The target is a DUF302 domain-containing protein from Gammaproteobacteria.

Target sequence: MNRFTTLLLAATLCLIAPSSQADDLIMVRSPQDFPETMLALQEAIKAEGYHIARVQRVDIGLTRRGFQTDKYRVVFFGRNEEIARLLKQQPELAPYLPLKISIFAEGEETLVVTMNPLLLSEFYPDSPAHEVFQRWALDVQRILTRIRTTQ

Starting minibinder sequence: MSENKYLTEEEKRIIFLIRKAIIDVYREHPDKYSKQQRKRVKGVMKEPPISIEEALKFVVLMINLLSEEIIDELIELLAEELEKQ

Predicted complex (target, then binder):
């Protein structure tokens, strides 16, 4: 039994995420298992025109040694020319780039969660990049909607 | 709908370690983040999660608010603290 997934799996968040500006997170539940959802997520990211920079394993389940499969990944993605332009214009954005989507196993299903990019408009009210943050939020919604409806 | 569940003692310890690491990141990088970002994280830190749902929101949000390099450093700090158990 994977105690880490128990800590990080909150199934009710998937039902809350349509278009609310109050939500800091955008979350969906995939009807597919972790390996299939991971493939679908990577394809959805690429289909929106993004490059996947890295996939980071994050395992904070602490009760098991060598007995658990890591079932938490962060997928880092972005467009290199867009990132370079944004960082030239506003170096303060560096900590938030590239974009990130988290993926967790949840029993036979998979949870996919990310920060709403519109939070960057709160952190930088005078940013010249607000339209970019809005586009990222739409792109992430499309990526996650594709995951929710796959299979 | 799932029901809210209280955190186990192990989950509470993990959250405590994450909160401690976040505080250390801000101490080590006092000028890296905007005033508005620091204010938002301070507000989140005032209300520690007590349910699995709140803990998930907390962890995902914090991972997204830290730089890639700081994420690696945070993971190392957590691993060191947790090996003491």
């Amino acid at each position: 039994m994977n105690r880490f997934t128990t800590l990080l799996l909150a199934a009710t968040l998937c039902l809350i995420a349509p278009s609310s500006q109050a939500d800091d997170l955008i979350m969906v539940r995939s009807p597919q298992d972790f390996p299939e959802t991971m493939l679908a997520l990577q394809e959805a990211i690429k289909a929106e025109g993004y490059h996947i920079a890295r996939v980071q394993r994050v395992d904070i389940g602490l009760t098991r040694r060598g007995f658990q499969t890591d079932k938490y990944r962060v997928v880092f993605f972005g467009r290199n020319e867009e990132i370079a332009r944004l960082l030239k214009q506003q170096p303060e954005l560096a900590p938030y780039l590239p974009l990130k989507i988290s993926i967790f196993a949840e029993g036979e299903e998979t949870l996919v969660v990310t920060m709403n990019p519109l939070l960057l408009s709160e952190f930088y009210p005078d940013s010249p990049a607000h339209e970019v943050f809005q586009r990222w939020a739409l792109d992430v919604q499309r990526i996650l909607t594709r995951i929710r409806t796959t299979q | 709908m799932s029901e809210n569940k209280y955190l186990t003692e192990e989950e509470k310890r993990i959250i405590f370690l994450i909160r401690k690491a976040i505080i250390d990141v801000y101490r080590e990088h006092p000028d890296k983040y905007s005033k508005q970002q620091r204010k938002r994280v301070k507000g989140v830190m005032k209300e520690p999660p007590i349910s699995i749902e709140e803990a998930l929101k907390f962890v995902v949000l914090m991972i997204n608010l830290l730089s890639e390099e700081i994420i690696d450093e945070l993971i190392e700090l957590l691993a060191e603290e947790l090996e003491k158990q």

All structures and binding effects here are computed rather than measured, and may be mistaken.

R40Q with E68N appears to impair predicted binding severely relative to the starting design, which remains the baseline. Binder Arg40 forms salt bridges with target Asp24 and Glu122, and binder Glu68 forms one with target Arg54. The neutral amides lose all three, and although Asn68 finds hydrogen bonds to the target backbone, the binder docks differently.

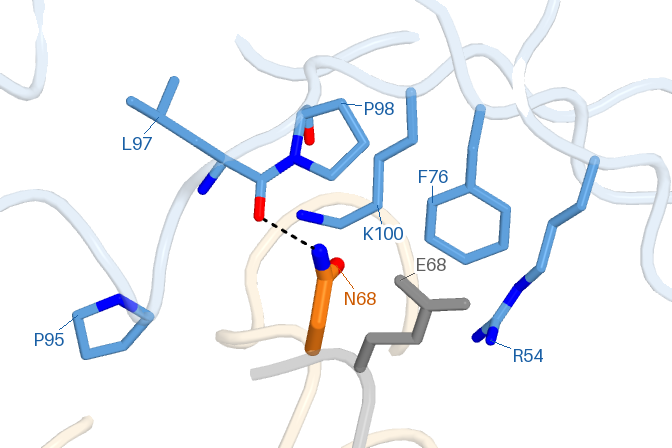
E68N near target Arg54, Phe76 and Pro95, with the old side chain gray, the new one orange and target residues blue. Each close-up shows one of several predicted models, with close polar atoms joined by dashes; the text goes by what most predictions agree on, which may be fewer bonds.

The predicted interface for N64G with L66F is better, and this variant becomes the baseline. Binder Asn64 rests against target Met115, whereas glycine only grazes it, and position 66 makes little contact before or after. The pose shifts, bringing binder Ile63 onto target Val74. Removing a side chain may let helix 3 settle more closely, though neither mutation is tested alone.

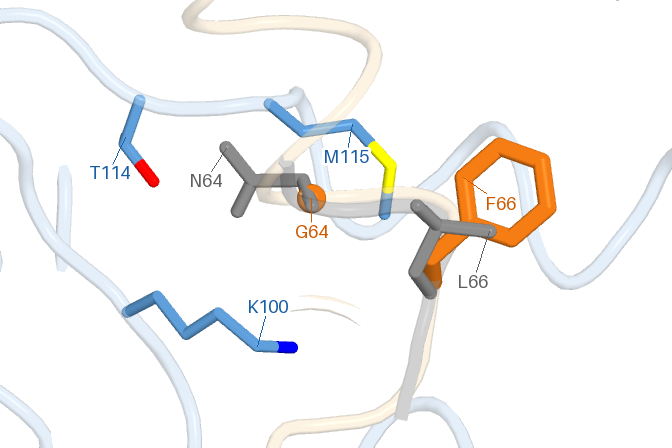
N64G and L66F beside target Lys100, Thr114 and Met115.

Consider Q36K with L65A, a pair that improves predicted binding and is carried forward. Binder Lys36 keeps the glutamine's contact with target Phe123 and adds Pro125. Binder Ala65 trades the leucine's contacts with target Met115 and Phe123 for Tyr96, while the backbone of binder Phe66 gains a hydrogen bond to target Pro95. The shorter side chain plausibly permits this closer approach.

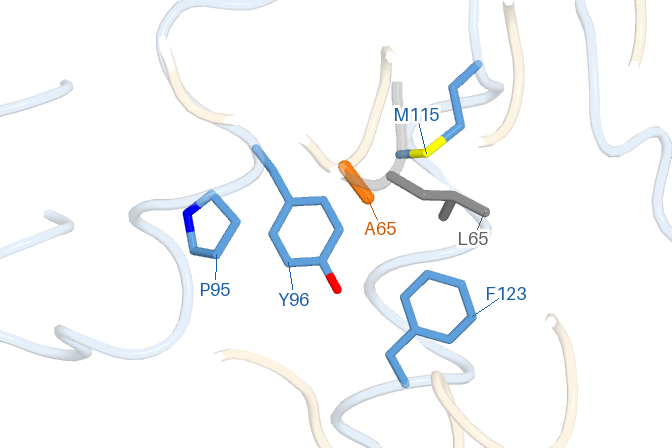
L65A among target Pro95, Tyr96, Met115 and Phe123.

Predicted affinity for E3Q with S67R is heavily compromised, and the baseline stands. Binder Glu3 has no stable contact, but Ser67 lies against target Pro95, joined by a backbone hydrogen bond. Arginine may be too large there, although the variant yields no reliable complex to examine.

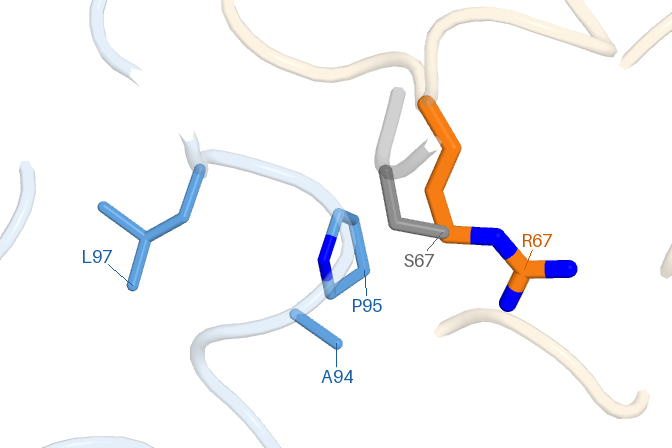
S67R near target Ala94, Pro95 and Leu97.

Modelled binding by the Q37N, L82R variant trails far behind the baseline. Binder Asn37 stays on target Phe123 and adds a hydrogen bond to Tyr96, while position 82 goes from no stable contact to brushing target Asp59 and Thr69. Binder Phe66 loses its backbone bond to target Pro95, but the contacts do not explain so large a drop.

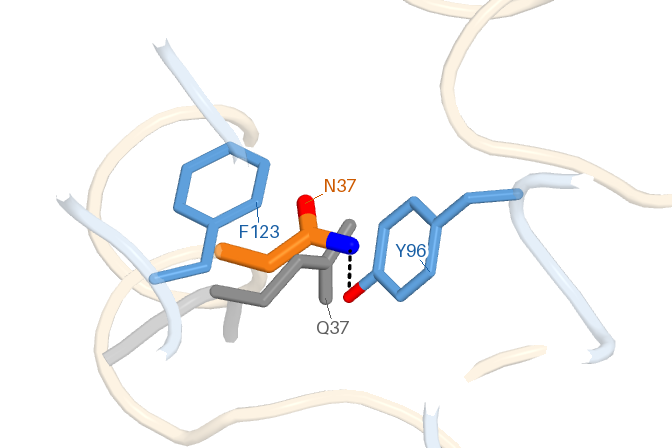
Q37N beside target Tyr96 and Phe123.

The combination of Q37M, S67N and A79Y appears to weaken predicted binding and is set aside. Binder Met37 retains target Phe123, Asn67 adds a hydrogen bond to the backbone of target Ala94, and Tyr79, like the alanine, makes no lasting contact. The cost may lie elsewhere, as binder Ser34 loses its hydrogen bond to target Phe123 and binder Val60 leaves target Leu25.

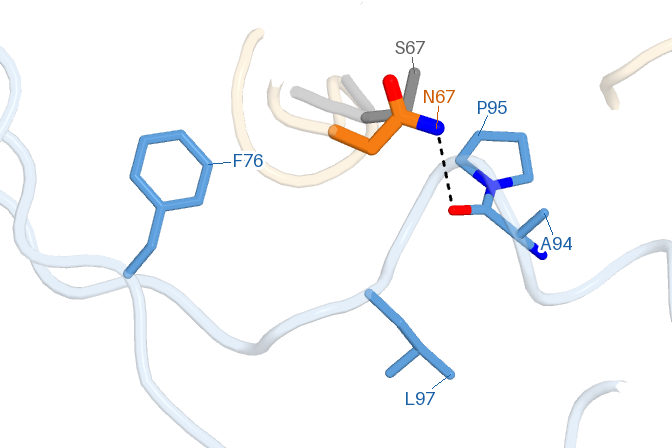
S67N near target Phe76, Ala94, Pro95 and Leu97.

With L61M, G64F and S67F, the predicted interface is far worse than the baseline's, and no dependable pose emerges. Binder Leu61 and Gly64 originally face target Met115, and Ser67 faces target Pro95. Two aromatic rings replacing such small residues probably crowd this surface.

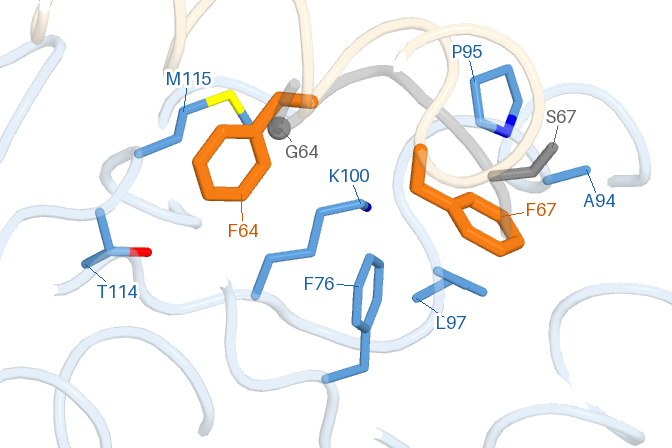
G64F and S67F near target Pro95, Lys100 and Met115.

Next come I63T and G64S, which sharply worsen predicted binding. Binder Thr63 loses the isoleucine's hydrophobic contact with target Val74. Binder Ser64 touches target Met115 more firmly than glycine does and forms a backbone hydrogen bond to target Lys100, but the pose shifts. Lost nonpolar packing and added bulk could both contribute.

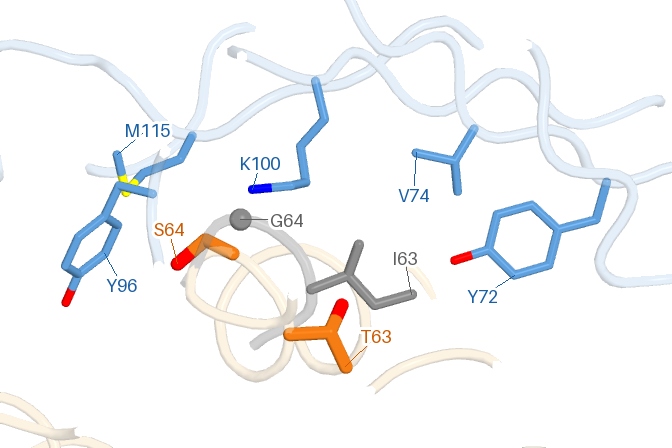
G64S and I63T near target Val74, Lys100 and Met115.

Expected affinity for E53V, L56F and I75Y together is much reduced. Binder Val53 newly reaches target Leu111, Phe56 extends beyond target Phe104 to Tyr72, Ser102 and Val113, and Tyr75 keeps target Gln56 while exchanging Val58 for Ile60. The larger rings may displace the binder, since the pose moves and binder Val59 leaves target Tyr72.

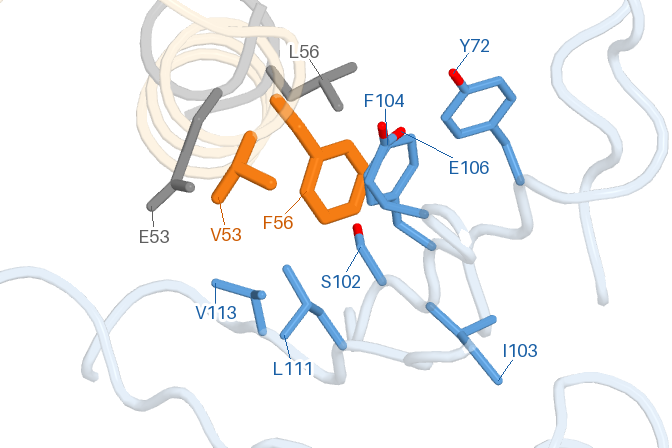
L56F and E53V near target Tyr72, Phe104, Leu111 and Val113.

Predicted binding by the L61F, G64F variant falls well short of the baseline. Position 61 remains on target Met115, while binder Phe64 replaces glycine's light touch with packing on target Tyr96, Met115, Leu119, Leu120 and Phe123. However, the pose shifts and binder Arg40 loses its salt bridge to target Glu122, suggesting that the ring fits only at its neighbors' expense.

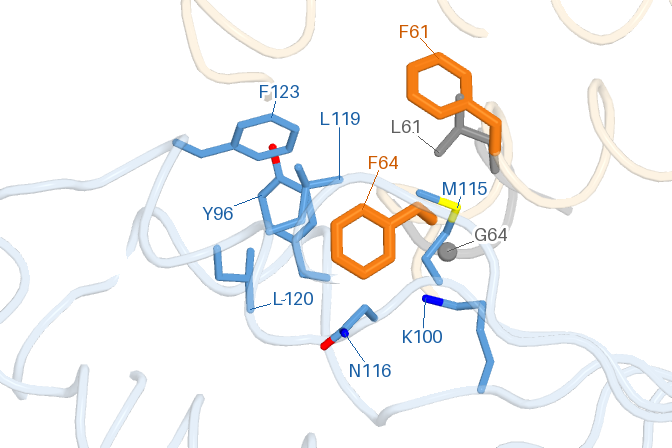
G64F and L61F near target Tyr96, Met115, Leu119 and Phe123.

S34T with I63T appears to impair modelled binding greatly. Binder Thr34 stays on target Tyr124 but lacks the serine's hydrogen bond to the target Phe123 backbone. Binder Thr63 again leaves target Val74 as the pose shifts. Both Thr63 variants fare poorly, consistent with a need for a nonpolar side chain there.

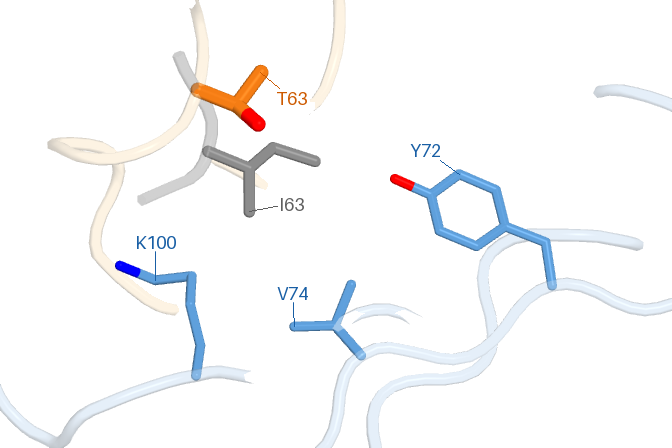
I63T near target Tyr72, Val74 and Lys100.

The interface predicted for Y6Q, Q37G and E53G is far poorer than the baseline's, with no credible pose. Of the original binder residues, only Gln37 has a steady contact, with target Phe123. Glycine removes that side chain and may also destabilize helices 2 and 3.

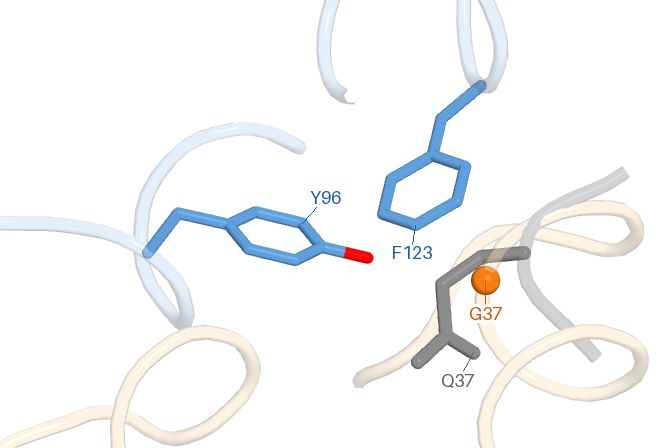
Q37G beside target Tyr96 and Phe123.

Consider K5R, L61F and E68L, which together lower predicted binding substantially. Binder position 5 stays clear of the target. Binder Phe61 leaves target Met115 for Asp24, Leu25 and Leu119, and binder Leu68 touches target Arg54 and Phe76 but cannot form the glutamate's salt bridge. Either change could be responsible.

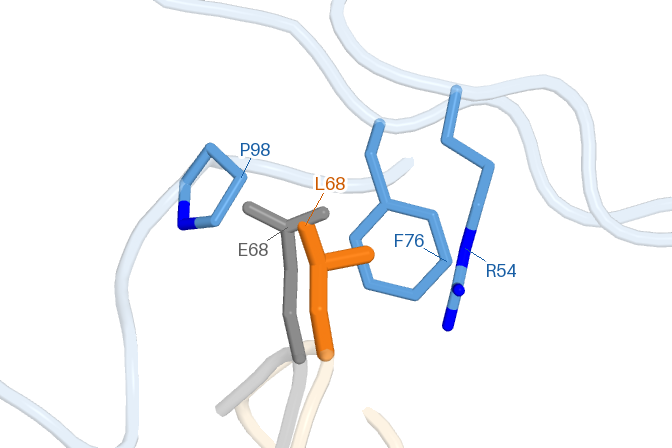
E68L beside target Arg54, Phe76 and Pro98.

Predicted affinity for E3L, Q37M and A79Y is improved, making this variant the baseline. Previously without stable contacts, binder positions 3 and 79 now meet the target, Leu3 at Leu111 and Tyr79 at Ile60 and Gly61. Binder Met37 keeps target Phe123, and binder Met1 and Ser2 join the target strand at Arg29. Because Q37M and A79Y fare worse alongside S67N, Leu3 may be what anchors the N-terminus, though no variant isolates it.

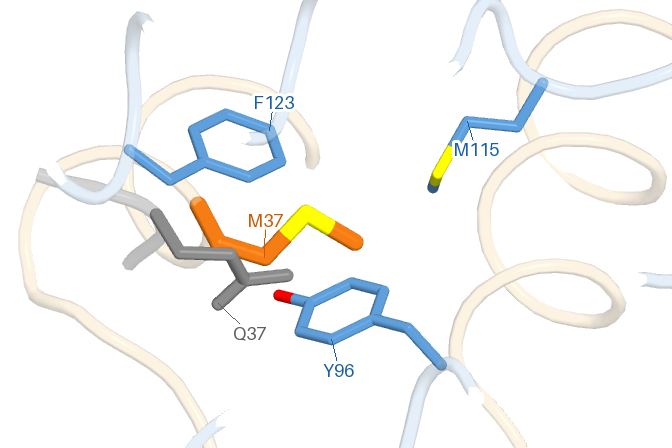
Q37M near target Tyr96, Met115 and Phe123.

Computed binding by the M1S, E10R variant trails the new baseline. Binder Ser1 loses the methionine's packing on target Met27, Val28 and Arg29. Binder Arg10 keeps target Phe67 but loses the glutamate's hydrogen bond to the target Gln68 backbone. Binder Ser2, Leu3 and Tyr6 also lose contacts, suggesting that the N-terminal segment comes loose.

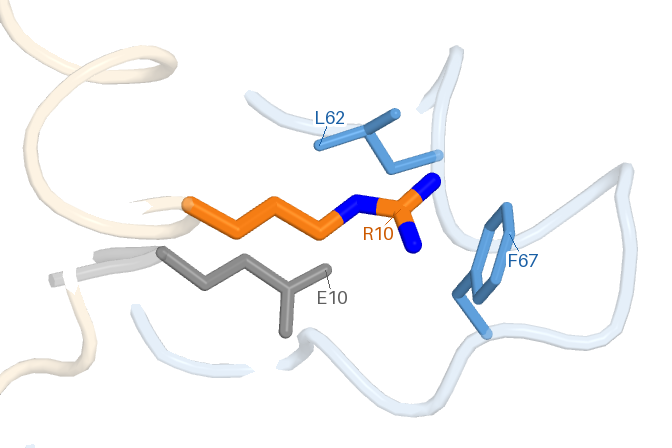
E10R near target Leu62 and Phe67, with the old binder superimposed on the new pose.

S67N with E68M appears to leave predicted binding essentially unchanged, so the baseline is retained. Binder Asn67 preserves the backbone bond to target Pro95 and adds a hydrogen bond to Ala94. Binder Met68 gives up the salt bridge to target Arg54 but lies against target Ala53, Arg54, Phe76 and Pro98. These gains may offset the lost charge pair.

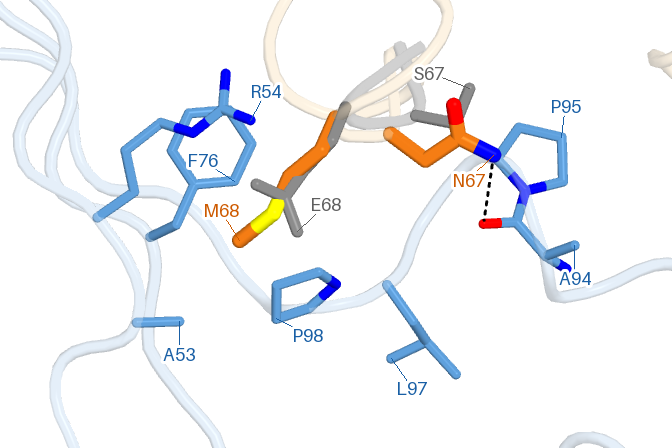
E68M and S67N near target Arg54, Phe76, Ala94 and Pro95.

For K36R, I63F and S67N, the predicted interface is far worse, and the baseline holds. Binder Arg36 stays on target Phe123 and reaches Pro125, but loses the lysine's hydrogen bond to the target Glu122 backbone. Binder Phe63 adds target Val58 to Val74, and binder Asn67 remains bonded to target Pro95. Binder Leu7 and Glu11 leave target Glu106, perhaps because the ring at 63 disturbs the fit.

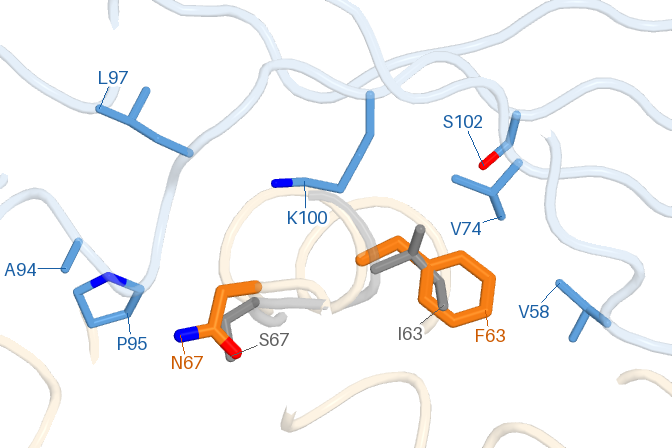
I63F and S67N near target Val58, Val74 and Pro95.

The best design overall carries E3L, Q36K, Q37M, N64G, L65A, L66F and A79Y. It has a confidently modelled interface and is predicted to bind far better than the starting design.

Final sequence: MSLNKYLTEEEKRIIFLIRKAIIDVYREHPDKYSKKMRKRVKGVMKEPPISIEEALKFVVLMIGAFSEEIIDELIELLYEELEKQ

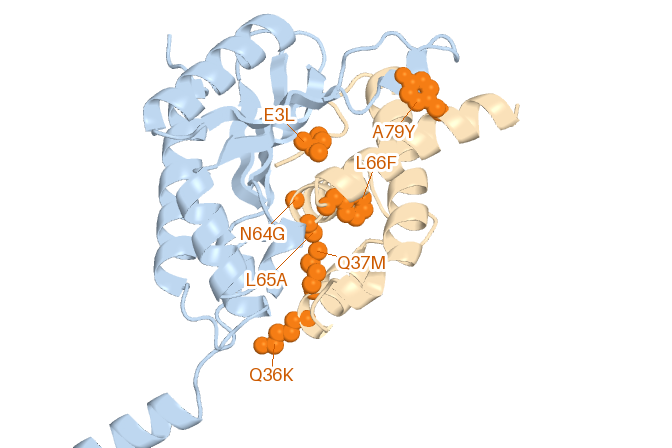
The final complex, with the target pale blue, the binder pale orange and side chains that differ from the start as orange spheres.

For this target, the predictions favor a nonpolar but compact helix 3, although every inference comes from combined mutations. Binder Leu56, Val60, Leu61 and Ile63 cover target Phe104, Leu25, Met115 and Val74, while Gly64 and Ala65 sit near target Lys100 and Tyr96. Binder position 67 suits serine, or sometimes asparagine, with its backbone bonded to target Pro95.

Around this core, the predictions favor binder Arg40 paired with target Asp24 and Glu122, and binder Lys36 and Met37 on target Phe123. Binder position 68 can hold glutamate opposite target Arg54, or methionine when accompanied by Asn67. Hydrophobic residues at binder positions 1, 3 and 79 extend the interface to target Met27, Leu111 and Ile60. The predictions weigh against aromatic rings at binder positions 56, 61, 63 and 64, bulky residues at 67, threonine at 63 and glycine at 37 or 53, even where a substitution adds local contacts.